Biochemist: How does a small binder cover exposed aromatic and aliphatic side chains while also satisfying nearby charges and backbone hydrogen bonds? That is the problem at this site on a UBC core domain-containing protein from Tremellomycetes.

The target sequence is: MPVPPASRERDAAPDIGPILASQLAIEFASLRAPGNCPTGIYVVPTVESLSRWAGVFFVHRGPYAGAILRFALVFPRQYPRVRPQVFFESDVFHPMVDPKTREWHPHGKLAQWKPHVDHVANLLHELKASFKSPSLEACKESEAVNKQVWSMYHHSLQTFLSLTAQRARQTSTRHTLFDERDTRRGAAPASTHVLTSPASPQIGRQRDDQLIRFTELDDPAVQRLWADLRRSLGER

The starting minibinder, 78 residues long, is: SLRRRLLELLRMSNKSPAEYAELNRLYAEVTDSPDVSAYPDDPPLVIRSPEGITIIYFPPDGGRGIRVDIPDPAARRR

Computed backbone of the complex, before any changes:
Amino acid sequence: MPVPPASRERDAAPDIGPILASQLAIEFASLRAPGNCPTGIYVVPTVESLSRWAGVFFVHRGPYAGAILRFALVFPRQYPRVRPQVFFESDVFHPMVDPKTREWHPHGKLAQWKPHVDHVANLLHELKASFKSPSLEACKESEAVNKQVWSMYHHSLQTFLSLTAQRARQTSTRHTLFDERDTRRGAAPASTHVLTSPASPQIGRQRDDQLIRFTELDDPAVQRLWADLRRSLGER
Amino acid sequence: SLRRRLLELLRMSNKSPAEYAELNRLYAEVTDSPDVSAYPDDPPLVIRSPEGITIIYFPPDGGRGIRVDIPDPAARRR
């Protein structure tokens, strides 16, 4: 009689298996080679899974210049046959970012993923390129995941540039980096105790999505940082 | 010299946005760091160590500095 479908699929679900784990470890190690990871993008596998990486993207040029965009890189069970997914942690006003899921979709060279040829480095380079004007200009309406933003870029460019510049500045404010991020996950009970409200985010947030730690620098912390750097350069 | 100027910048209590940009450029030149590029408008300082990567970003509008720490997975297993 028919085999239950769930038993055929679930044997690999909890663990990614040793072959995929080895492939992902190799992918991460290859990003450390000089020039492989694009400048301004930094990723690290989460503590509980090699198939989910935390990432941050500092946008240096283009309409989004000045943005600090946090994202997750998620590897499907079928990787490398299926490309990894990129999900932003915040709303990103971009034609190729789904406004409901926050998933970024490549439209350039990696719109057609080539297994065993395309790697994480290629995906990250395409991600970086997609936030620059040439990529935005080349994006066709049929490719756009967010057609309202696509239309604004192509028909109301000054409004697009003004809005993206404003939103880019918002990604690096104290409220967005520290306060809003902590409260956005406020339904998570794992960090809750009598005095934990936002003052203790690393206790409740150090599980899987706090690997990339953002700290506000006050003046004493800046002075200590500079003293440490001077010591590393040979000054006592 | 470049090293002397870098140390001078590191001793200053307050830096203008232009002085932060100079600091980032000089740090990259003195340490031969491949991750620091000439991004004239928004250059984060990137510090690499066995513990991982530390990124220091000073917003150009005069906001507080932002430290971002990205641990090396190998350091987490010590």
């Amino acid at each position: 009689m028919p085999v239950p479908p769930a038993s055929r699929e679930r044997d690999a679900a909890p663990d990614i298996g040793p072959i995929l784990a080895s492939q992902l470890a190799i992918e991460f190690a290859s990003l450390r080679a000089p020039g492989n990871c694009p400048t301004g993008i930094y990723v690290v596998p989460t503590v509980e899974s090699l198939s989910r990486w935390a990432g941050v993207f500092f946008v240096h040029r283009g309409p989004y210049a000045g943005a600090i965009l946090r994202f997750a890189l998620v590897f499907p069970r079928q990787y490398p046959r299926v490309r990894p997914q990129v999900f932003f942690e915040s709303d990103v006003f971009h034609p190729m970012v789904d406004p409901k899921t926050r998933e970024w979709h490549p439209h350039g060279k990696l719109a057609q993923w080539k297994p065993h040829v395309d790697h994480v480095a290629n995906l990250l380079h395409e991600l970086k390129a997609s936030f620059k004007s040439p990529s935005l200009e080349a994006c066709k309406e049929s490719e756009a995941v967010n057609k309202q933003v696509w239309s604004m870029y192509h028909h109301s460019l000054q409004t697009f540039l003004s809005l993206t510049a404003q939103r880019a500045r918002q990604t690096s404010t104290r409220h967005t980096l520290f306060d809003e991020r902590d409260t956005r996950r406020g339904a998570a009970p794992a960090s809750t105790h009598v005095l934990t409200s936002p003052a203790s985010p690393q206790i409740g947030r150090q599980r899987d999505d706090q690997l990339i730690r953002f700290t506000e620098l006050d003046d004493p912390a800046v002075q200590r940082l500079w003293a440490d750097l001077r010591r590393s350069l040979g000054e006592r | 010299s470049l090293r002397r100027r870098l140390l001078e910048l590191l001793r200053m209590s307050n830096k203008s946005p232009a002085e932060y940009a100079e600091l980032n450029r000089l740090y990259a030149e003195v340490t031969d760091s491949p991750d620091v590029s000439a991004y004239p408008d928004d250059p984060p300082l990137v510090i690499r160590s066995p513990e991982g990567i530390t990124i220091i970003y000073f917003p150009p509008d005069g906001g507080r500095g932002i430290r971002v720490d990205i641990p090396d997975p190998a350091a987490r297993r010590r």

Structural biologist: Every structure and outcome here is a computed prediction, with no laboratory measurement behind it. The binder's two helices meet the target helix bearing Trp226, Leu229 and Leu233. Its sheet covers target Tyr42 and Phe58, and its fourth strand pairs with the target backbone at Arg213 and Thr215.

Biochemist: Each step swaps binder residues in the best design so far. What happens with Arg11 to Ile, Phe58 to Met and Asp69 to Glu?

Structural biologist: Computed binding goes down. Glu69 adds a salt bridge to target Arg213, but position 11 loses one to target Glu235, and Met58 gives up the ring's packing against target Val222 and Trp226. The binder also shifts, and these losses probably outweigh the new charge pair.

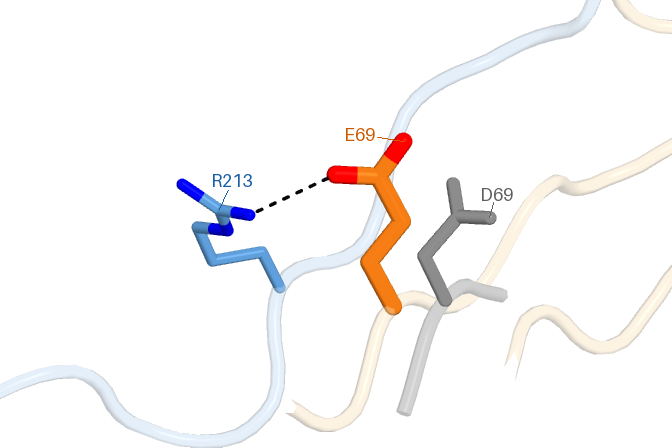
Asp69 to Glu beside target Arg213, with the old side chain gray, the new one orange and the target blue. Dashes in these pictures mark polar contacts in a single prediction; some don't hold up in repeat predictions, and the text doesn't count them.

Biochemist: What about Asp42 to Leu, Arg64 to Lys and Pro71 to Arg?

Structural biologist: That comes out behind in the prediction. Leu42 loses a backbone hydrogen bond to target His60, and Lys64, though still positive, forms no salt bridge with target Glu216 as arginine does. Arg71 gains a backbone bond to target Leu211, but the binder moves and its first helix sheds contacts.

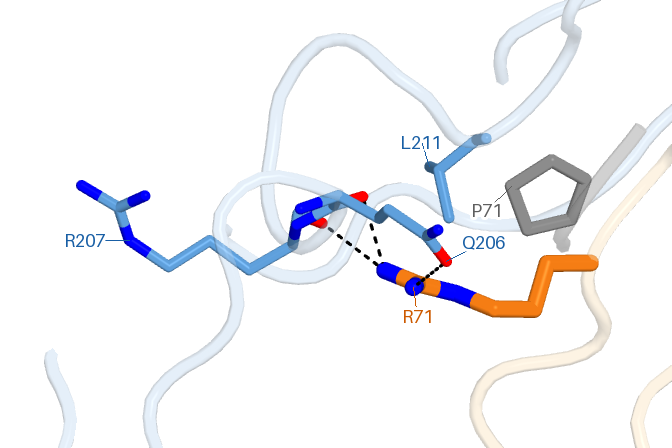
Pro71 to Arg near target Gln206, Arg207 and Leu211, with the old binder laid onto the new pose.

Biochemist: And Ile55 to Val with Arg67 to Val?

Structural biologist: The pair lowers computed binding. Both valines keep their predecessors' partners, so local contacts don't explain it. The binder does settle differently, with its first helix losing contacts to target Leu233.

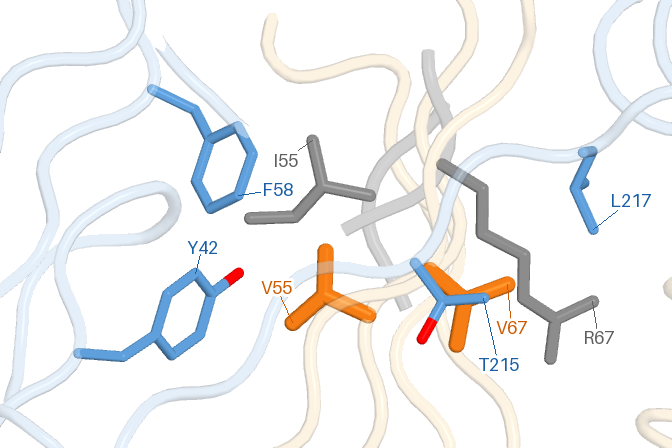
Arg67 to Val and Ile55 to Val among target Tyr42, Phe58, Thr215 and Leu217.

Biochemist: How do Arg11 to Pro and Ile56 to Lys fare?

Structural biologist: They fall behind in the prediction, so the starting design stands. Pro11 touches target Trp226 but forfeits the salt bridge to target Glu235, while Lys56 keeps target Leu217 and loses Leu225. Proline may strain the helix, and lysine brings charge to a greasy patch; either could contribute to the accompanying shift in pose.

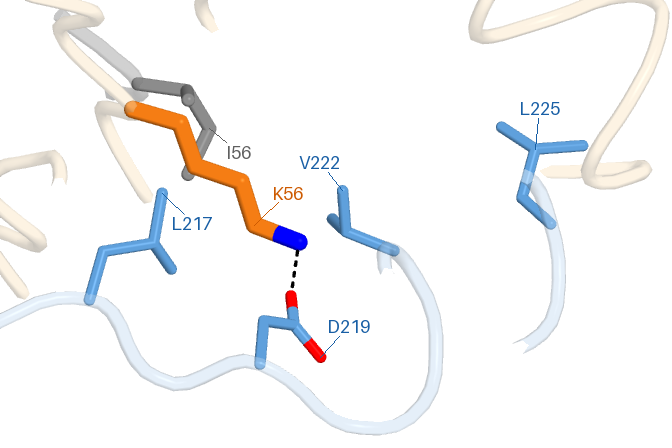
Ile56 to Lys near target Leu217, Asp219, Val222 and Leu225.

Biochemist: What does Lys15 to Leu do?

Structural biologist: Computed binding goes up, and Leu15 is carried forward. In this loop, lysine rests against target Trp226, whereas leucine only grazes it. Elsewhere, binder Tyr39 picks up target Thr39. The swap stands alone and earns the credit, though the contacts offer no clear reason.

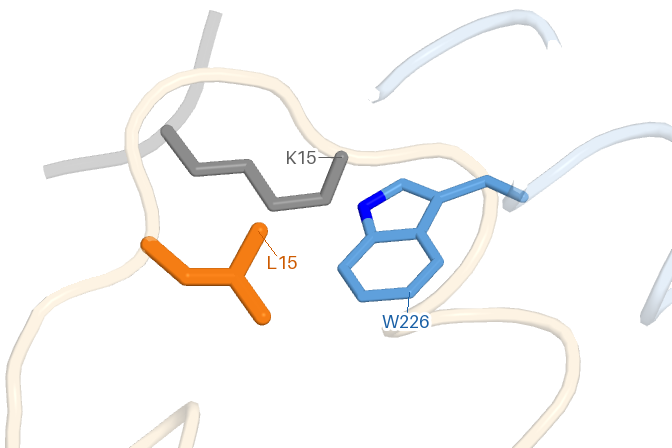
Lys15 to Leu beside target Trp226.

Biochemist: What follows from Pro44 to Val, Asp72 to Phe and Arg77 to Ser?

Structural biologist: This step comes out behind in the prediction. Val44 meets target His60, and position 77 has no lasting partner either way. Phe72 lies against target Phe28 and Arg32 but sacrifices aspartate's salt bridge to that arginine, possibly a poor trade.

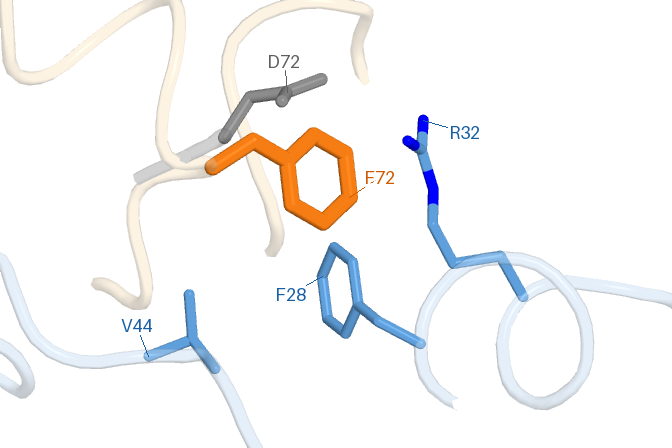
Asp72 to Phe with target Phe28, Arg32 and Val44.

Biochemist: And Leu9 to Val with Ile70 to Val?

Structural biologist: Computed binding drops. Position 9 loses its faint touch on target Trp226. On the fourth strand, Val70 still reaches target Val44 and Ile212 but no longer Tyr42. Each swap removes a carbon, which may leave the packing looser.

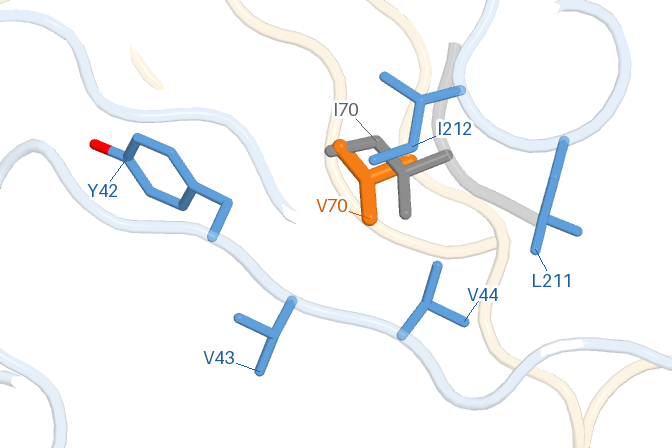
Ile70 to Val among target Tyr42, Val44 and Ile212.

Biochemist: What about Asn24 to Phe, Ser37 to Arg and Pro43 to Thr?

Structural biologist: Together they come out ahead in the prediction, and all three stay. On the second helix, Asn24 has no steady partner, while Phe24 lies against target Trp226. Positions 37 and 43 hold no steady contact before or after. Aromatic packing is a plausible cause, but it isn't isolated, and binder Arg3 also gains a salt bridge to target Glu235.

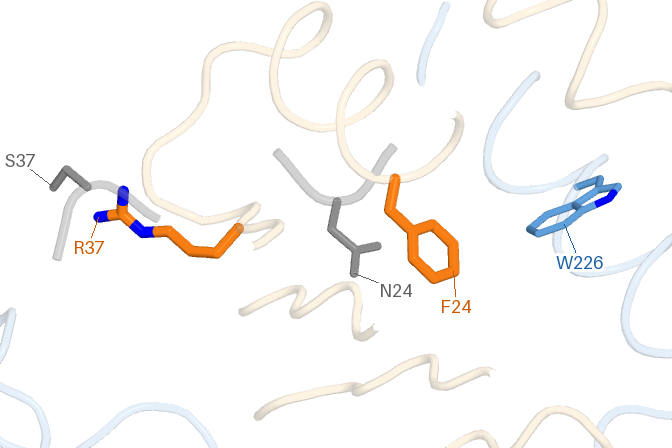
Asn24 to Phe and Ser37 to Arg, with target Trp226.

Biochemist: How about Leu10 to Tyr and Asp41 to Ser?

Structural biologist: Computed binding goes down sharply. Leu10, on the first helix, fits against target Trp226, Leu229 and Arg230. Tyrosine hydrogen bonds to that arginine but misses the leucine, perhaps being too large and polar for the spot. Ser41 also loses a salt bridge to target Arg61, so the blame may be shared.

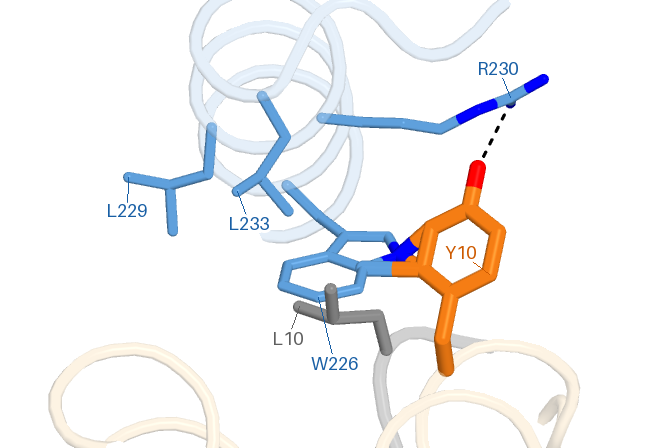
Leu10 to Tyr against target Trp226, Leu229, Arg230 and Leu233.

Biochemist: And Thr31 to Val with Pro44 to Met?

Structural biologist: Computed binding rises, making this the best design so far. Val31 only brushes target Leu233, as threonine does. On the second strand, Met44 keeps proline's contact with target His60 and adds target Phe58, plausibly because its flexible, nonpolar chain reaches farther. The salt bridge with target Arg61 also passes from binder Asp41 to Asp42.

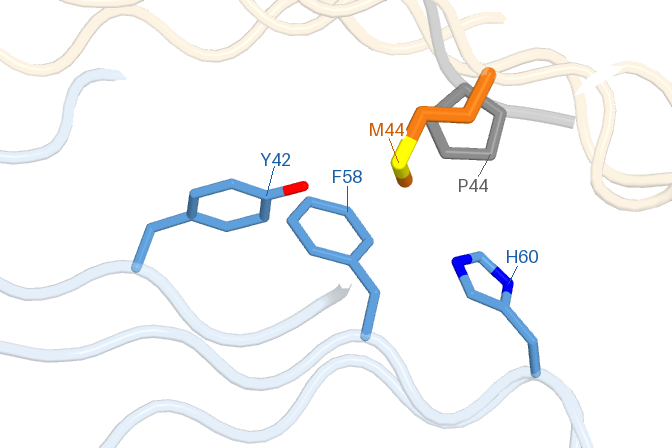
Pro44 to Met near target Tyr42, Phe58 and His60.

Biochemist: What happens with Phe24 to Asn, Asp42 to Gly and Met44 to Pro?

Structural biologist: The design lands far behind in the prediction. Asn24 lets go of target Trp226, Pro44 scarcely reaches target Phe58, and Gly42 has no charge to pair with target Arg61. That fits the idea that those contacts help, without showing which matters most.

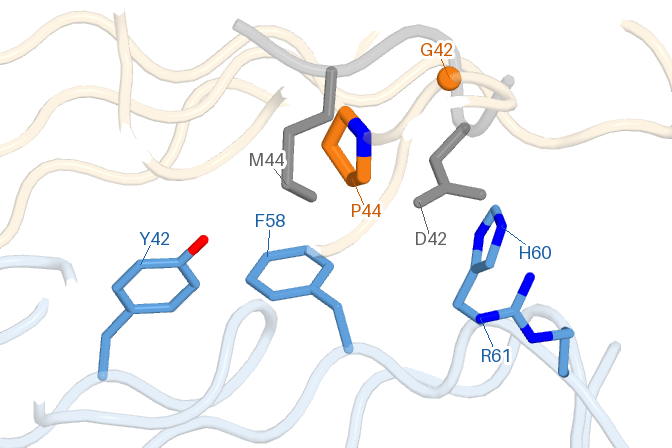
Asp42 to Gly and Met44 to Pro beside target Tyr42, Phe58, His60 and Arg61.

Biochemist: What comes of Ile55 to Leu, Gly65 to Trp and Asp69 to Tyr?

Structural biologist: A large fall in computed binding. Leu55 keeps the same partners, Trp65 adds packing against target Leu217, Val222 and Trp226, and Tyr69 leans on target Arg213, with both backbone pairings intact. Those contacts don't explain the fall. The loop may need glycine's conformational freedom, and binder Asp42 does lose its salt bridge.

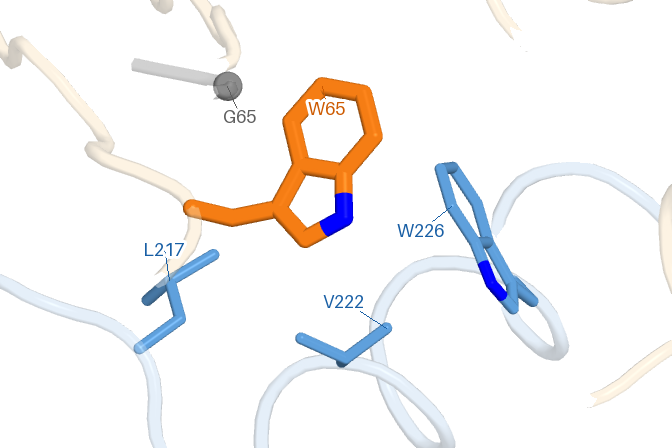
Gly65 to Trp with target Leu217, Val222 and Trp226.

Biochemist: And Asp41 to Ser, Arg64 to Gln and Gly65 to Glu?

Structural biologist: In the prediction, they come out behind. Ser41 hydrogen bonds to target Arg61, and Gln64 gains a backbone bond to target Ser172 and packing on Arg174 and Leu177. However, the salt bridge to target Glu216 disappears, and Glu65 puts a negative charge nearby, which may be unfavorable.

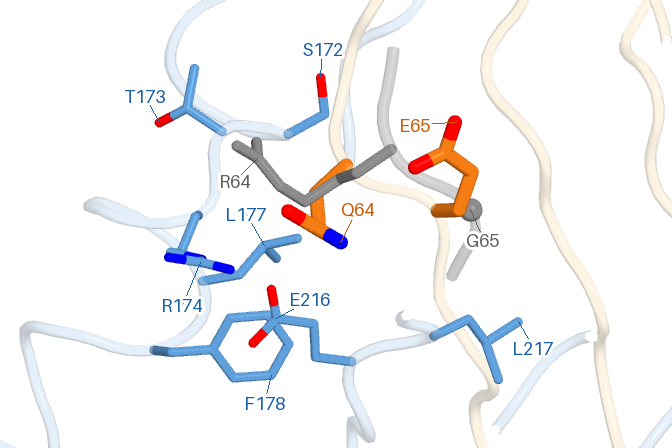
Arg64 to Gln and Gly65 to Glu near target Ser172, Arg174, Leu177, Glu216 and Leu217.

Biochemist: How do Arg3 to Leu and Asp69 to Ser fare?

Structural biologist: They bring computed binding down. Ser69 preserves the backbone bond to target Arg213. Leu3 touches target Leu233 but cannot replace arginine's hydrogen bond to that residue's backbone or its salt bridge to target Glu235, which seems the likelier cost.

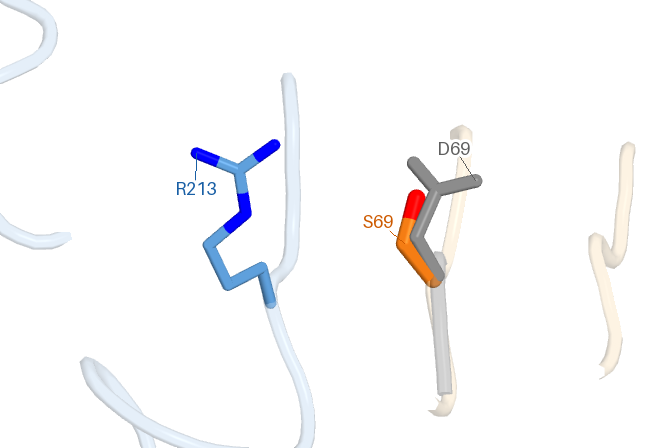
Asp69 to Ser beside target Arg213.

Biochemist: What about Leu9 to Lys with Leu10 to Phe?

Structural biologist: That pair ends up behind in the prediction. Lys9 loses a light contact with target Trp226. Phe10 retains leucine's packing partners but loses the backbone hydrogen bond to target Arg230, and binder Met12 loses its own to target Gln223. The ring may nudge this end of the helix out of place.

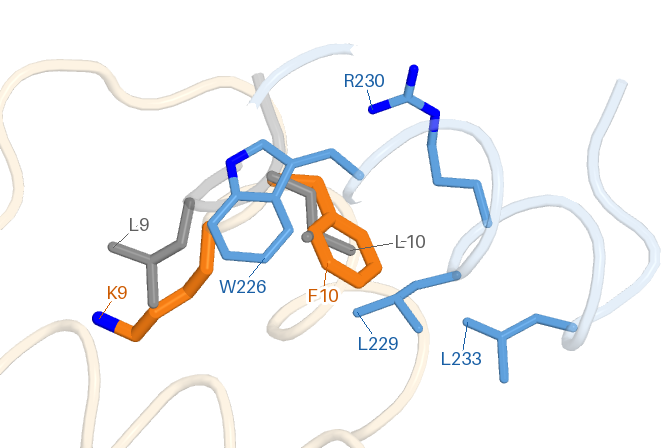
Leu10 to Phe and Leu9 to Lys against target Trp226, Leu229, Arg230 and Leu233.

Biochemist: And Leu10 to Ser, Asp42 to Asn and Ile55 to Phe?

Structural biologist: Computed binding goes down steeply. Ser10 hydrogen bonds to target Arg230 but leaves target Trp226 and Leu229, and neutral Asn42 loses the salt bridge to target Arg61. Phe55 keeps isoleucine's partners. Lost hydrophobic cover and charge pairing probably both contribute.

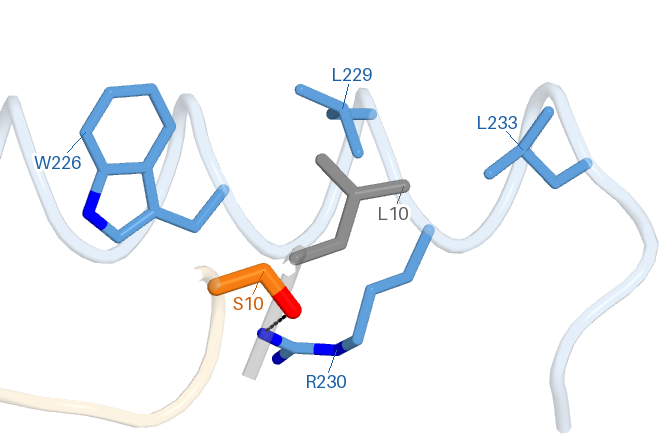
Leu10 to Ser beside target Trp226, Leu229, Arg230 and Leu233.

Biochemist: Which design is best overall?

Structural biologist: The one combining Lys15 to Leu, Asn24 to Phe, Thr31 to Val, Ser37 to Arg, Pro43 to Thr and Pro44 to Met. It comes out far ahead of the start in the prediction, with a confidently modelled interface.

Its sequence is: SLRRRLLELLRMSNLSPAEYAELFRLYAEVVDSPDVRAYPDDTMLVIRSPEGITIIYFPPDGGRGIRVDIPDPAARRR

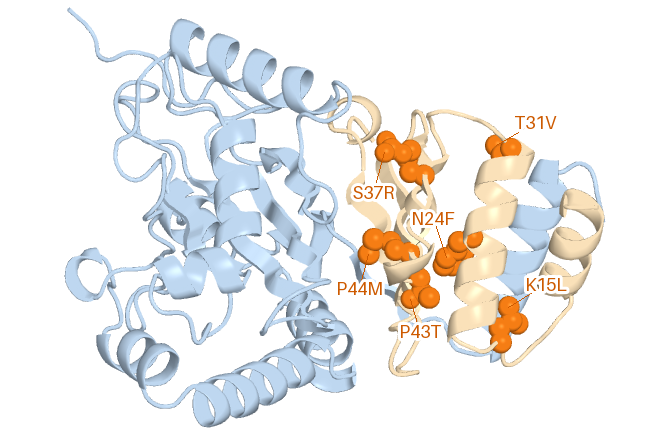
The final complex, with the target pale blue, the binder pale orange and side chains that differ from the start as orange spheres.

Biochemist: So what does this target want from a binder?

Structural biologist: The predictions favor nonpolar cover around target Trp226, supplied by binder Leu10, Tyr20, Leu23, Phe24 and Phe58, with leucine preferred to lysine at nearby position 15. Across the target's sheet, they favor hydrophobic side chains with enough reach, as in binder Met44, Ile55 and Ile70. Binder Gly65, Arg67 and Asp69 provide backbone pairing. Around these, the favored design matches charges: binder Arg3, Asp42 and Arg64 meet target Glu235, Arg61 and Glu216, respectively.

The predictions lean against removing those charges, putting a ring or serine at binder position 10, shortening Ile70, charging position 56 or replacing Gly65. Those swaps all come with others, so each warning is an inference. Added bulk deserves particular care, since a design can gain contacts while its computed binding goes down.